Side-chain swaps in a minibinder against a DUF427 protein

The target is a DUF427 domain-containing protein from Pseudomonadota.

Target sequence: MNQQSTRHSASDHPIVIHRHRARVTVRVGSQIVADTCKALTVHEATLPLALYIPREDVNMALLERSIHRTHCPYKGDAHYYSTFADGTWLDNVAWTYETPLPQVAQIKGHLSFYPDRIDEIIEEPFA

Starting binder, the first lead: QVRRYRRGDPRVIAYALERKVYELRWENRLDRATIRSSIEQLEKLNVPRKEEYIAFLRELLAQ

This is the structural model for those sequences.
């Protein structure tokens, strides 16, 4: 996860998306909140990579939509999800772009999780 | 090889610091105290390639 783009291209804000070549599992407390073989790897500008998980592979019953919103001029408007785990409410542990801008249309219908706000991410590379 | 990233892992902490700085900078809310705090925290972490990012943060602080 602690991998970052080594250099910017000629673009000031490059975004590169590809299929992540591992099974990704996300745990909060004793619950698996996401489990996918179809995650996307998103490399954006100088940010560390982010994994985008198809909503169909997320246990949405464990998540509640937050009123929190942000705007990214490169990706569009983000919505956030919170969860309750281990007797504690965890604010805004995941984000999503419901209507992403055209250059990142691939992330539509995907959620990404803050690894410091959930308990564990497990990656199992494909054989 | 299975890879596990738990909360509290130095790699997860470093990830969180990088993302926080980026988000604050994008929102034009990044201040000098946050940059200094991020450098101090990164210096204590045992993660690869932290020196390149620390140098970037020191450059921002100099502006």
């Amino acid at each position: 996860m602690n991998q970052q783009s080594t250099r910017h291209s000629a673009s000031d804000h490059p975004i590169v998306i590809h299929r992540h070549r591992a099974r990704v599992t996300v745990r909060v407390g004793s619950q698996i909140v996401a489990d996918t073989c179809k995650a996307l790897t998103v490399h954006e500008a100088t940010l560390p990579l982010a994994l985008y998980i198809p909503r169909e592979d997320v246990n949405m019953a464990l998540l509640e939509r937050s009123i929190h919103r942000t705007h990214c001029p490169y990706k569009g408007d983000a919505h956030y999800y919170s969860t309750f785990a281990d007797g504690t409410w965890l604010d805004n542990v995941a984000w999503t772009y419901e209507t992403p801008l055209p250059q990142v249309a691939q992330i539509k219908g995907h959620l990404s999780f803050y690894p410091d706000r959930i308990d564990e991410i497990i990656e199992e590379p494909f054989a | 090889q299975v890879r596990r990233y738990r909360r509290g892992d130095p790699r997860v902490i470093a990830y969180a610091l990088e993302r926080k700085v980026y988000e604050l900078r994008w929102e034009n809310r990044l201040d000098r105290a946050t940059i200094r705090s991020s450098i101090e925290q990164l210096e204590k972490l045992n993660v690869p390639r932290k020196e390149e990012y620390i140098a970037f943060l020191r450059e921002l602080l100099a502006q």

Every structure here is a prediction, and every verdict on binding is drawn from those predictions, not from measurement.

Would R19E make the binder better? Arg19, in the binder's first helix, lies against the target's Leu47, Trp95 and Tyr114.

Result: Probably not; it looks worse. Glu19 touches the target's Pro48 and Tyr114 but leaves Leu47 and Trp95, and binder Glu23 loses its hydrogen bond to Tyr114. A shorter, acidic side chain probably cannot cover this hydrophobic patch as arginine does.

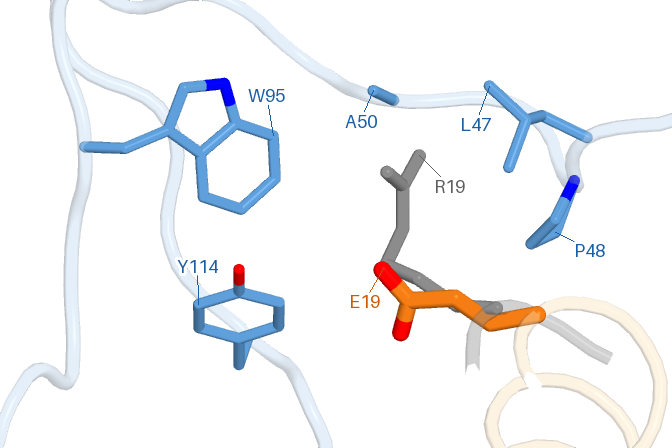
R19E near target Leu47, Trp95 and Tyr114, with the old side chain gray, the new one orange and target residues blue. Here and below, any dashes link polar atoms that lie close in one sampled model; a bond that most other predictions lack is treated as absent in the text.

Is binding diminished in the R11Q mutant? Arg11, in the same binder helix, has no lasting contact with the target.

Result: No, predicted binding is essentially undiminished, and the swap is not kept. Gln11 makes no lasting contact either, which likely explains why the charge here matters little.

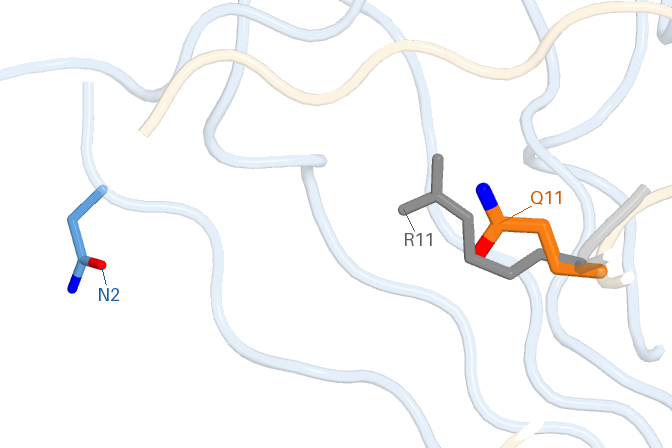
R11Q with target Asn2.

Is Y5I bad news for binding? Tyr5, on the binder's strand, forms a backbone hydrogen bond with target Ile121 and rests against Glu123.

Result: Yes, modelled binding suffers. Ile5 preserves the backbone bond but loses the Glu123 contact, and binder Trp26 comes away from target Tyr74. Isoleucine suits strands, but it seems to lack the reach of the flat ring.

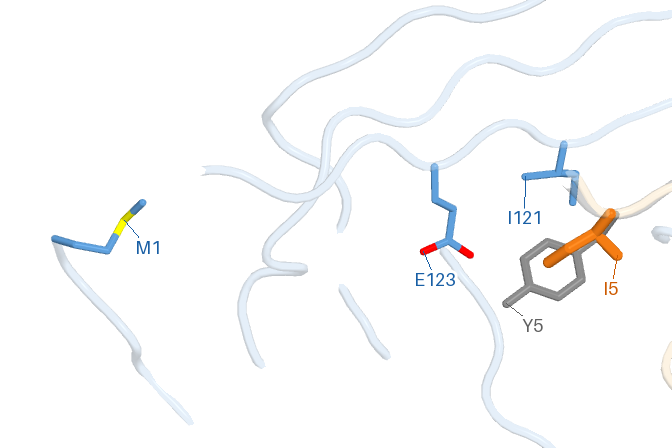
Y5I beside target Ile121 and Glu123.

Does the R4L mutant outperform the current lead? Arg4, on the binder's strand, forms a salt bridge with target Glu120 and leans on Ile122.

Result: No, it is predicted to underperform. Leu4 touches both target residues but cannot form the salt bridge. Hydrophobic contact appears to be a poor substitute for pairing charges on this acidic strand.

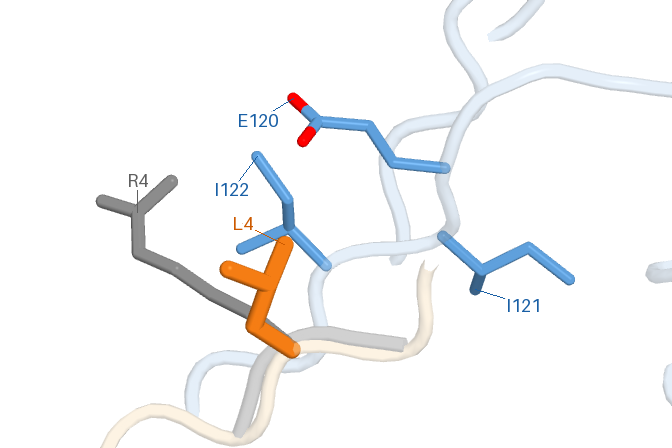
R4L beside target Glu120, Ile121 and Ile122.

Assume W26H is introduced, where Trp26 of the binder's first helix sits against target Pro73 and Tyr74. Is binding predicted to drop?

Result: No, it is predicted to stay level, and the lead is unchanged. His26 meets the same residues, so a smaller aromatic ring seems to be enough.

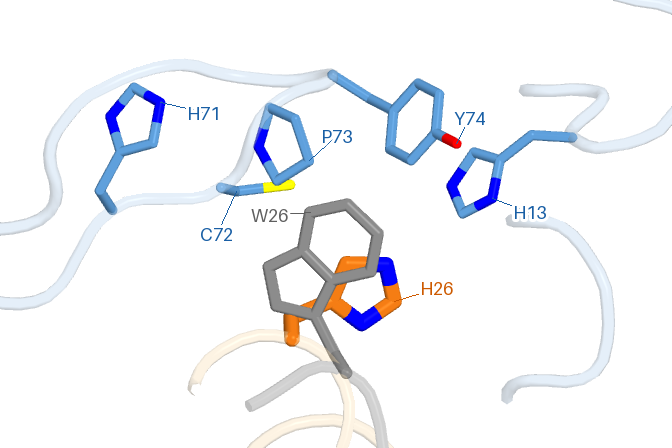
W26H near target Pro73 and Tyr74.

Does A16Y give better affinity than the current lead has? Ala16, in the binder's first helix, is tucked against target Asp116.

Result: No, predicted affinity is far poorer. The mutant cannot be placed reliably on the target, so its contacts are unknown. The likely trouble is that a space suited to a methyl group has no room for a ring.

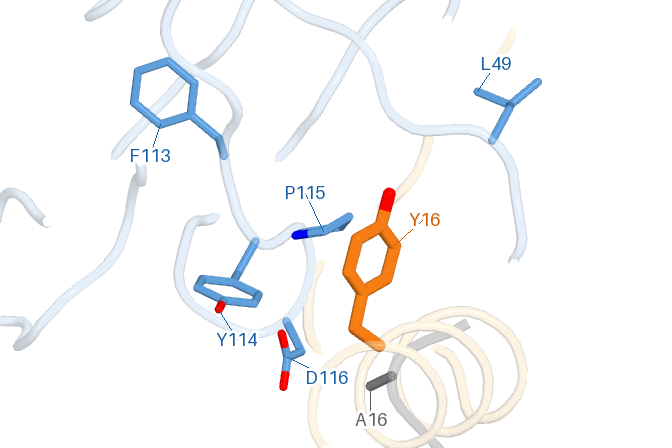
A16Y near target Tyr114, Pro115 and Asp116.

Would R19Q make the binder better? The binder's Arg19 still spans target Leu47, Trp95 and Tyr114.

Result: Probably not; it looks worse. Gln19 only grazes the target's Leu47, Pro48 and Tyr114. Since neutral glutamine falls short as glutamate does, negative charge cannot be the whole explanation. Arginine's length, and perhaps its ability to lie against aromatic rings, probably matters.

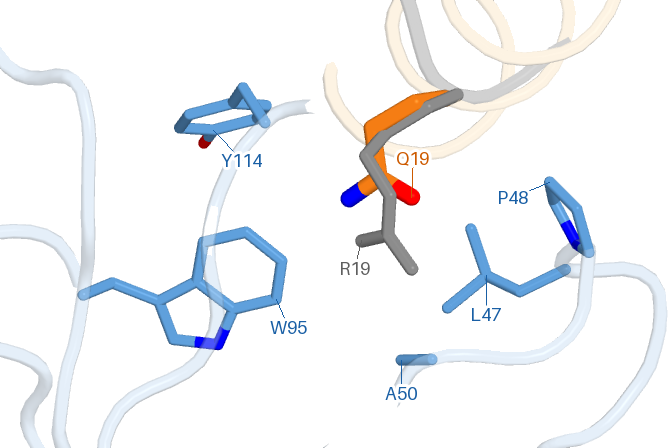
R19Q near target Leu47, Pro48, Trp95 and Tyr114.

Is binding diminished in the Y15W mutant? Tyr15, in the binder's first helix, touches target Pro48 and Pro115 and hydrogen-bonds to the backbone of Leu49.

Result: No, predicted binding is enhanced, and this mutant becomes the current lead. Trp15 keeps those interactions and also reaches target Trp95 and Tyr114. Elsewhere, binder Tyr5 gains contact with target Ile121 and binder Phe56 with target Thr46, while binder Tyr22 loses its hydrogen bond to target Glu44. The broader ring may fit this patch better than tyrosine does, though contacts alone do not establish the cause.

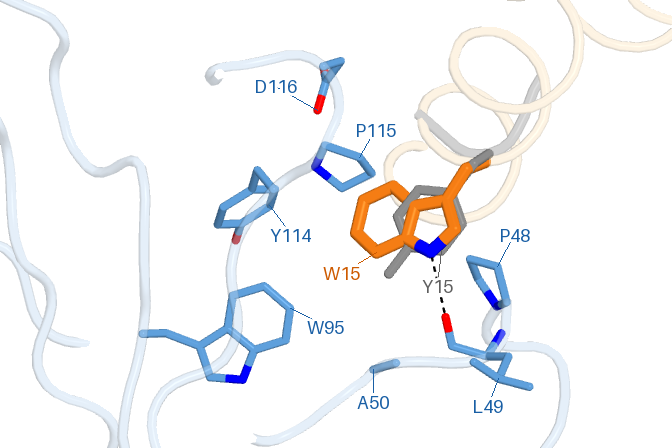
Y15W among target Pro48, Leu49, Trp95, Tyr114 and Pro115.

Is Y22F bad news for binding? In the current lead, Tyr22 of the binder's first helix lies against target His13 and Leu47.

Result: Yes, modelled binding suffers badly. Phe22 keeps both contacts and adds target Ala45, while binder Phe56 leaves target Thr46. The swap removes only a hydroxyl, which hydrogen-bonds to target His13 and Glu44 in the starting design. That polar tip may matter, but those bonds are not steady in the current lead, so the size of the loss is not well explained.

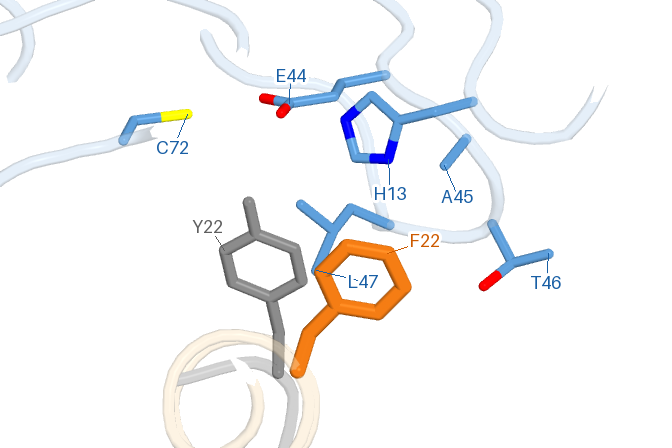
Y22F near target His13, Glu44, Ala45 and Leu47.

Does the R4Q mutant outperform the current lead? Binder Arg4 pairs with target Glu120 and touches Ile122.

Result: No, it is predicted to underperform. Gln4 merely brushes the target's Glu120, Ile121 and Ile122, and the contacts recently gained by binder Tyr5 and Phe56 disappear. Polar and hydrophobic replacements both lose the salt bridge, which points to the positive charge as the useful feature.

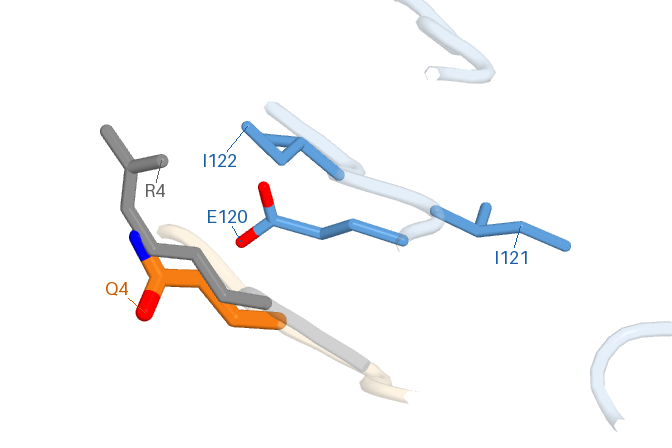
R4Q beside target Glu120, Ile121 and Ile122.

Assume Q1Y is introduced at the binder's N-terminus, where Gln1 only skims target Glu123 and Pro125. Is binding predicted to drop?

Result: Yes, it is predicted to drop. Tyr1 skims the same residues and gains nothing firm. The contacts offer no explanation for the decline.

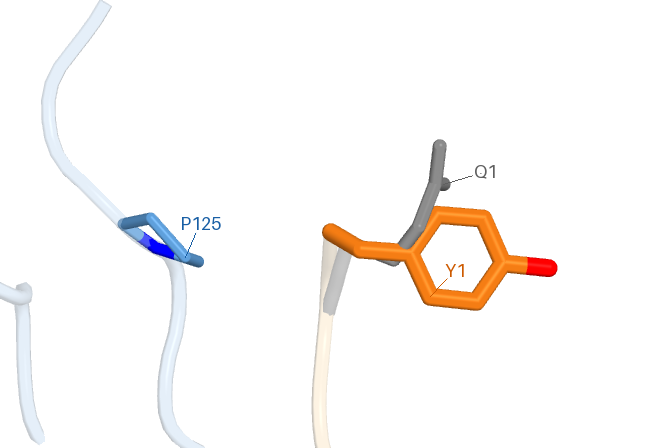
Q1Y with target Pro125.

Does Q1L give better affinity than the current lead has? It replaces the same binder glutamine, loosely associated with target Glu123 and Pro125.

Result: No, predicted affinity is far poorer. Leu1 is just as loosely engaged, while binder Arg3 stops lying against target Glu123 and binder Phe56 leaves target Thr46. A more hydrophobic terminus may unsettle the neighbouring strand, but that is a tentative account of so large a loss.

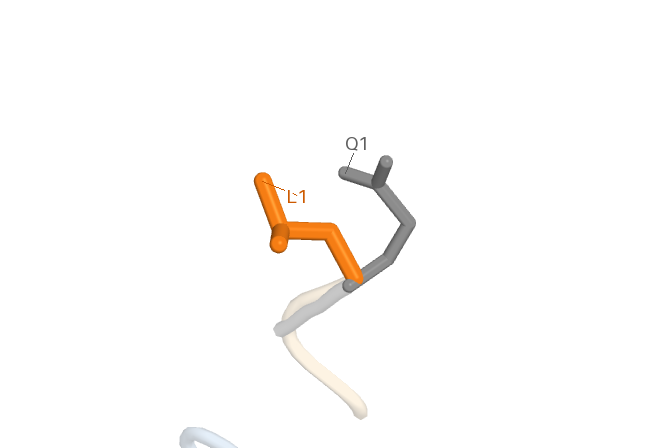
Q1L, with no target residue near enough to be drawn.

Would A16L make the binder better? The methyl group of binder Ala16 sits against target Asp116.

Result: Probably not; it looks much worse. As with tyrosine, no trustworthy bound arrangement emerges. Both aromatic and aliphatic bulk fare poorly, suggesting that the helix passes too close to the target here for a large side chain.

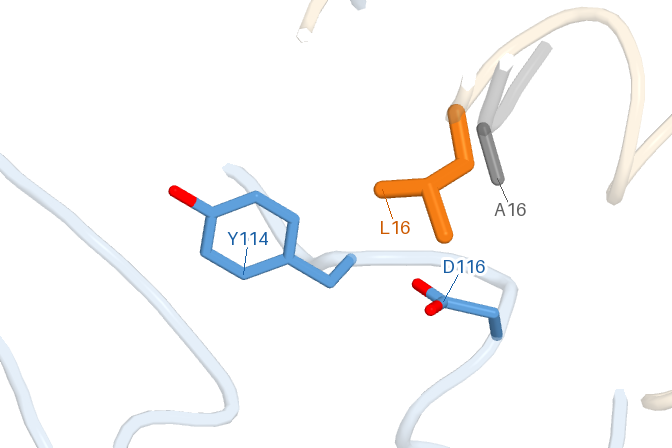
A16L near target Tyr114 and Asp116.

Is binding diminished in the W15G mutant? Binder Trp15 contacts target Pro48, Trp95, Tyr114 and Pro115 and hydrogen-bonds to the Leu49 backbone.

Result: No, predicted binding is about undiminished, and Trp15 stays in the lead. Gly15 retains only a faint touch on target Pro48. However, binder Arg7 now meets target Arg117 and Ile118, and binder Arg19 hydrogen-bonds to the Pro48 backbone. These adjustments may compensate for the missing ring. Tryptophan is favored over tyrosine, then, yet a large side chain is evidently not required.

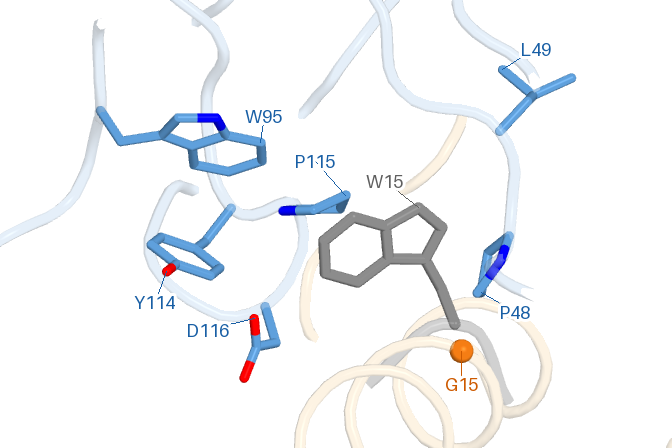
W15G among target Pro48, Leu49, Trp95, Tyr114 and Pro115.

Is R3H bad news for binding? Arg3, on the binder's strand, engages target Glu123 through a backbone hydrogen bond, side-chain packing and a salt bridge.

Result: No, the prediction is neutral, and the lead keeps Arg3. His3 holds the backbone bond and trades the side-chain interactions with Glu123 for contact with target Pro125. This salt bridge seems dispensable, at least with histidine in its place.

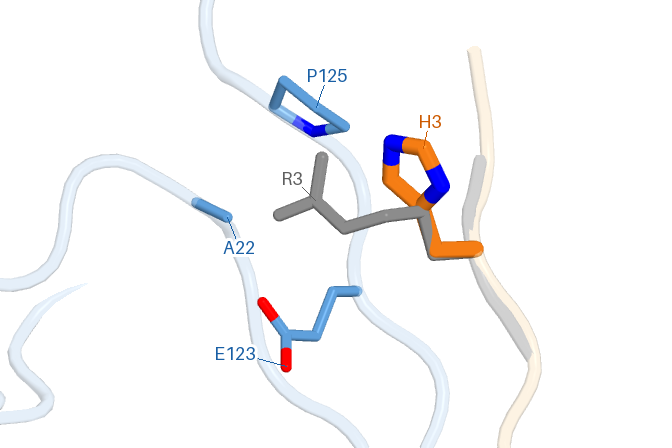
R3H near target Glu123 and Pro125.

Does the R3Y mutant outperform the current lead? It too replaces the binder arginine that pairs with target Glu123.

Result: No, it is predicted to underperform by a wide margin. Tyr3 keeps the backbone bond and touches target Pro125, just as histidine does, while binder Phe56 loses target Thr46. The local contacts do not explain the gap between the two rings; tyrosine's greater size and hydrophobicity may contribute.

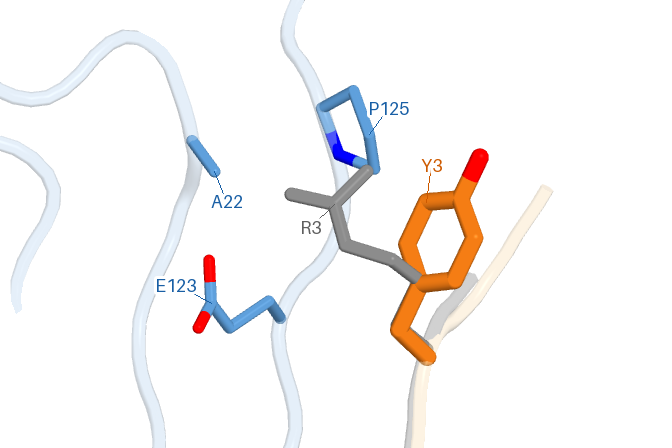
R3Y near target Glu123 and Pro125.

Assume R3M is introduced, putting a flexible, uncharged chain where binder Arg3 lies along target Glu123. Is binding predicted to drop?

Result: Yes, it is predicted to drop. Met3 keeps the backbone bond and touches target Glu123 and Pro125, without a salt bridge. Farther off, binder Trp26 and Phe56 lose target Pro73 and Thr46, respectively. Taken together, the swaps suggest that this position prefers a strongly polar side chain that can carry positive charge.

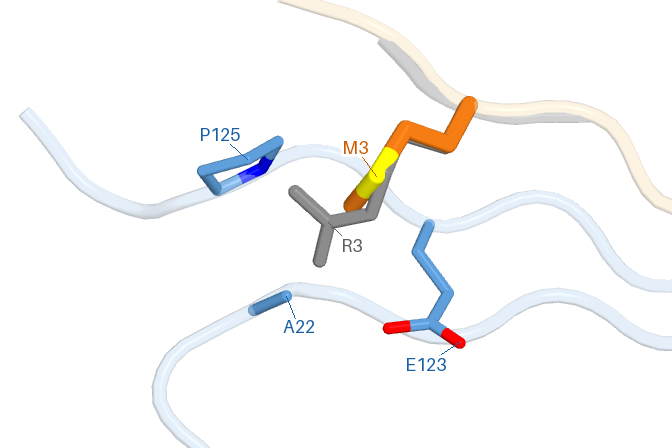
R3M near target Glu123 and Pro125.

Does V2I give better affinity than the current lead has? Val2, just before the binder's strand, rests on target Glu124.

Result: No, predicted affinity is about equal, and the swap is not kept. Ile2 makes the same contact, so its extra carbon seems to add little.

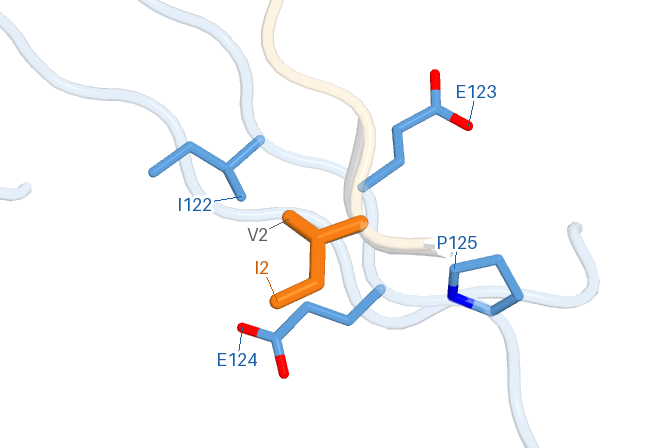
V2I beside target Ile122, Glu123, Glu124 and Pro125.

Would E18M make the binder better? Glu18, in the binder's first helix, lies against target Pro48.

Result: Probably, yes, and by a large margin, so this mutant becomes the current lead. Met18 also lies against Pro48, and its nonpolar chain likely suits the proline ring better than a carboxylate, which is costly to shield from water. Binder Tyr22 gains contact with target Ala45, and binder Arg7 exchanges its backbone hydrogen bond with target Asp119 for a bond to the Asp116 backbone. Binder Arg19 comes near the like-charged target Lys75, apparently without cancelling the benefit.

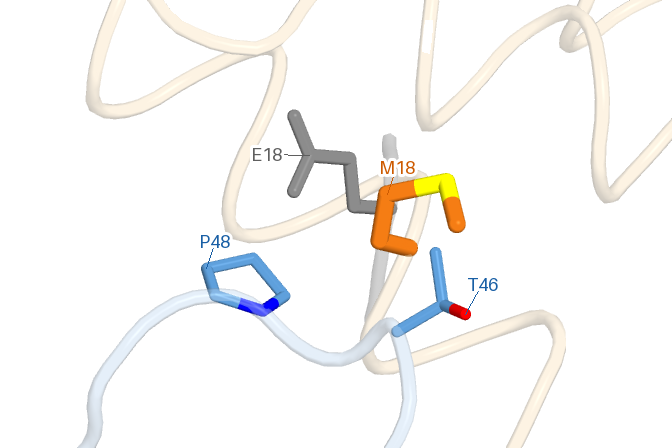
E18M near target Thr46 and Pro48.

The best design overall is Y15W+E18M, predicted to bind far better than the start, with a confidently modelled interface.

Final binder: QVRRYRRGDPRVIAWALMRKVYELRWENRLDRATIRSSIEQLEKLNVPRKEEYIAFLRELLAQ

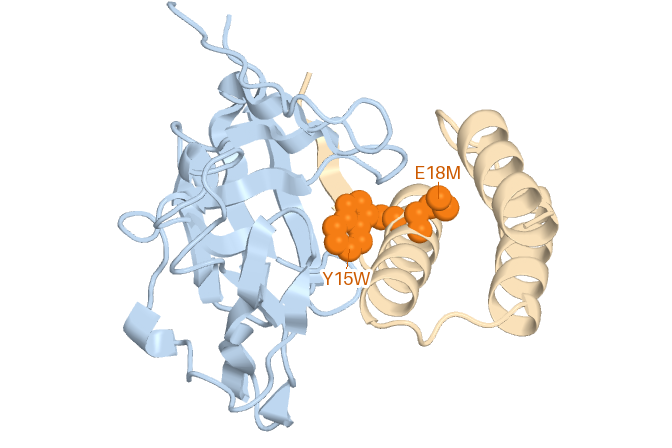
The final complex, with the target pale blue, the binder pale orange and the side chains that differ from the start as orange spheres.

For this target, the predictions favor a binder strand paired with its acidic edge strand, through backbone bonds from binder positions 3 and 5 to target Glu123 and Ile121. Keep binder Arg4 opposite target Glu120, and tyrosine rather than isoleucine at position 5. Position 3 accepts arginine or histidine, but not tyrosine or methionine. Binder Arg6 and Arg7 also form salt bridges, with target Glu120 and Asp119, though neither is tested by a swap.

Along the binder's first helix, the predictions favor nonpolar methionine at 18 against target Pro48, long arginine at 19 across target Leu47, Trp95 and Tyr114, and tyrosine at 22, whose hydroxyl can bond to the target Thr46 backbone in the final model. Tryptophan is preferred to tyrosine at 15, although glycine does about as well as tryptophan. Either tryptophan or histidine serves at 26 beside target Pro73, and binder positions 2 and 11 tolerate the swaps tried.

The predictions argue most strongly against bulk at binder position 16, where alanine fits beside target Asp116, and against removing the hydroxyl at 22 or placing tyrosine at 3. They also discourage shorter polar residues at 19, neutral ones at 4 and hydrophobic replacements for Gln1.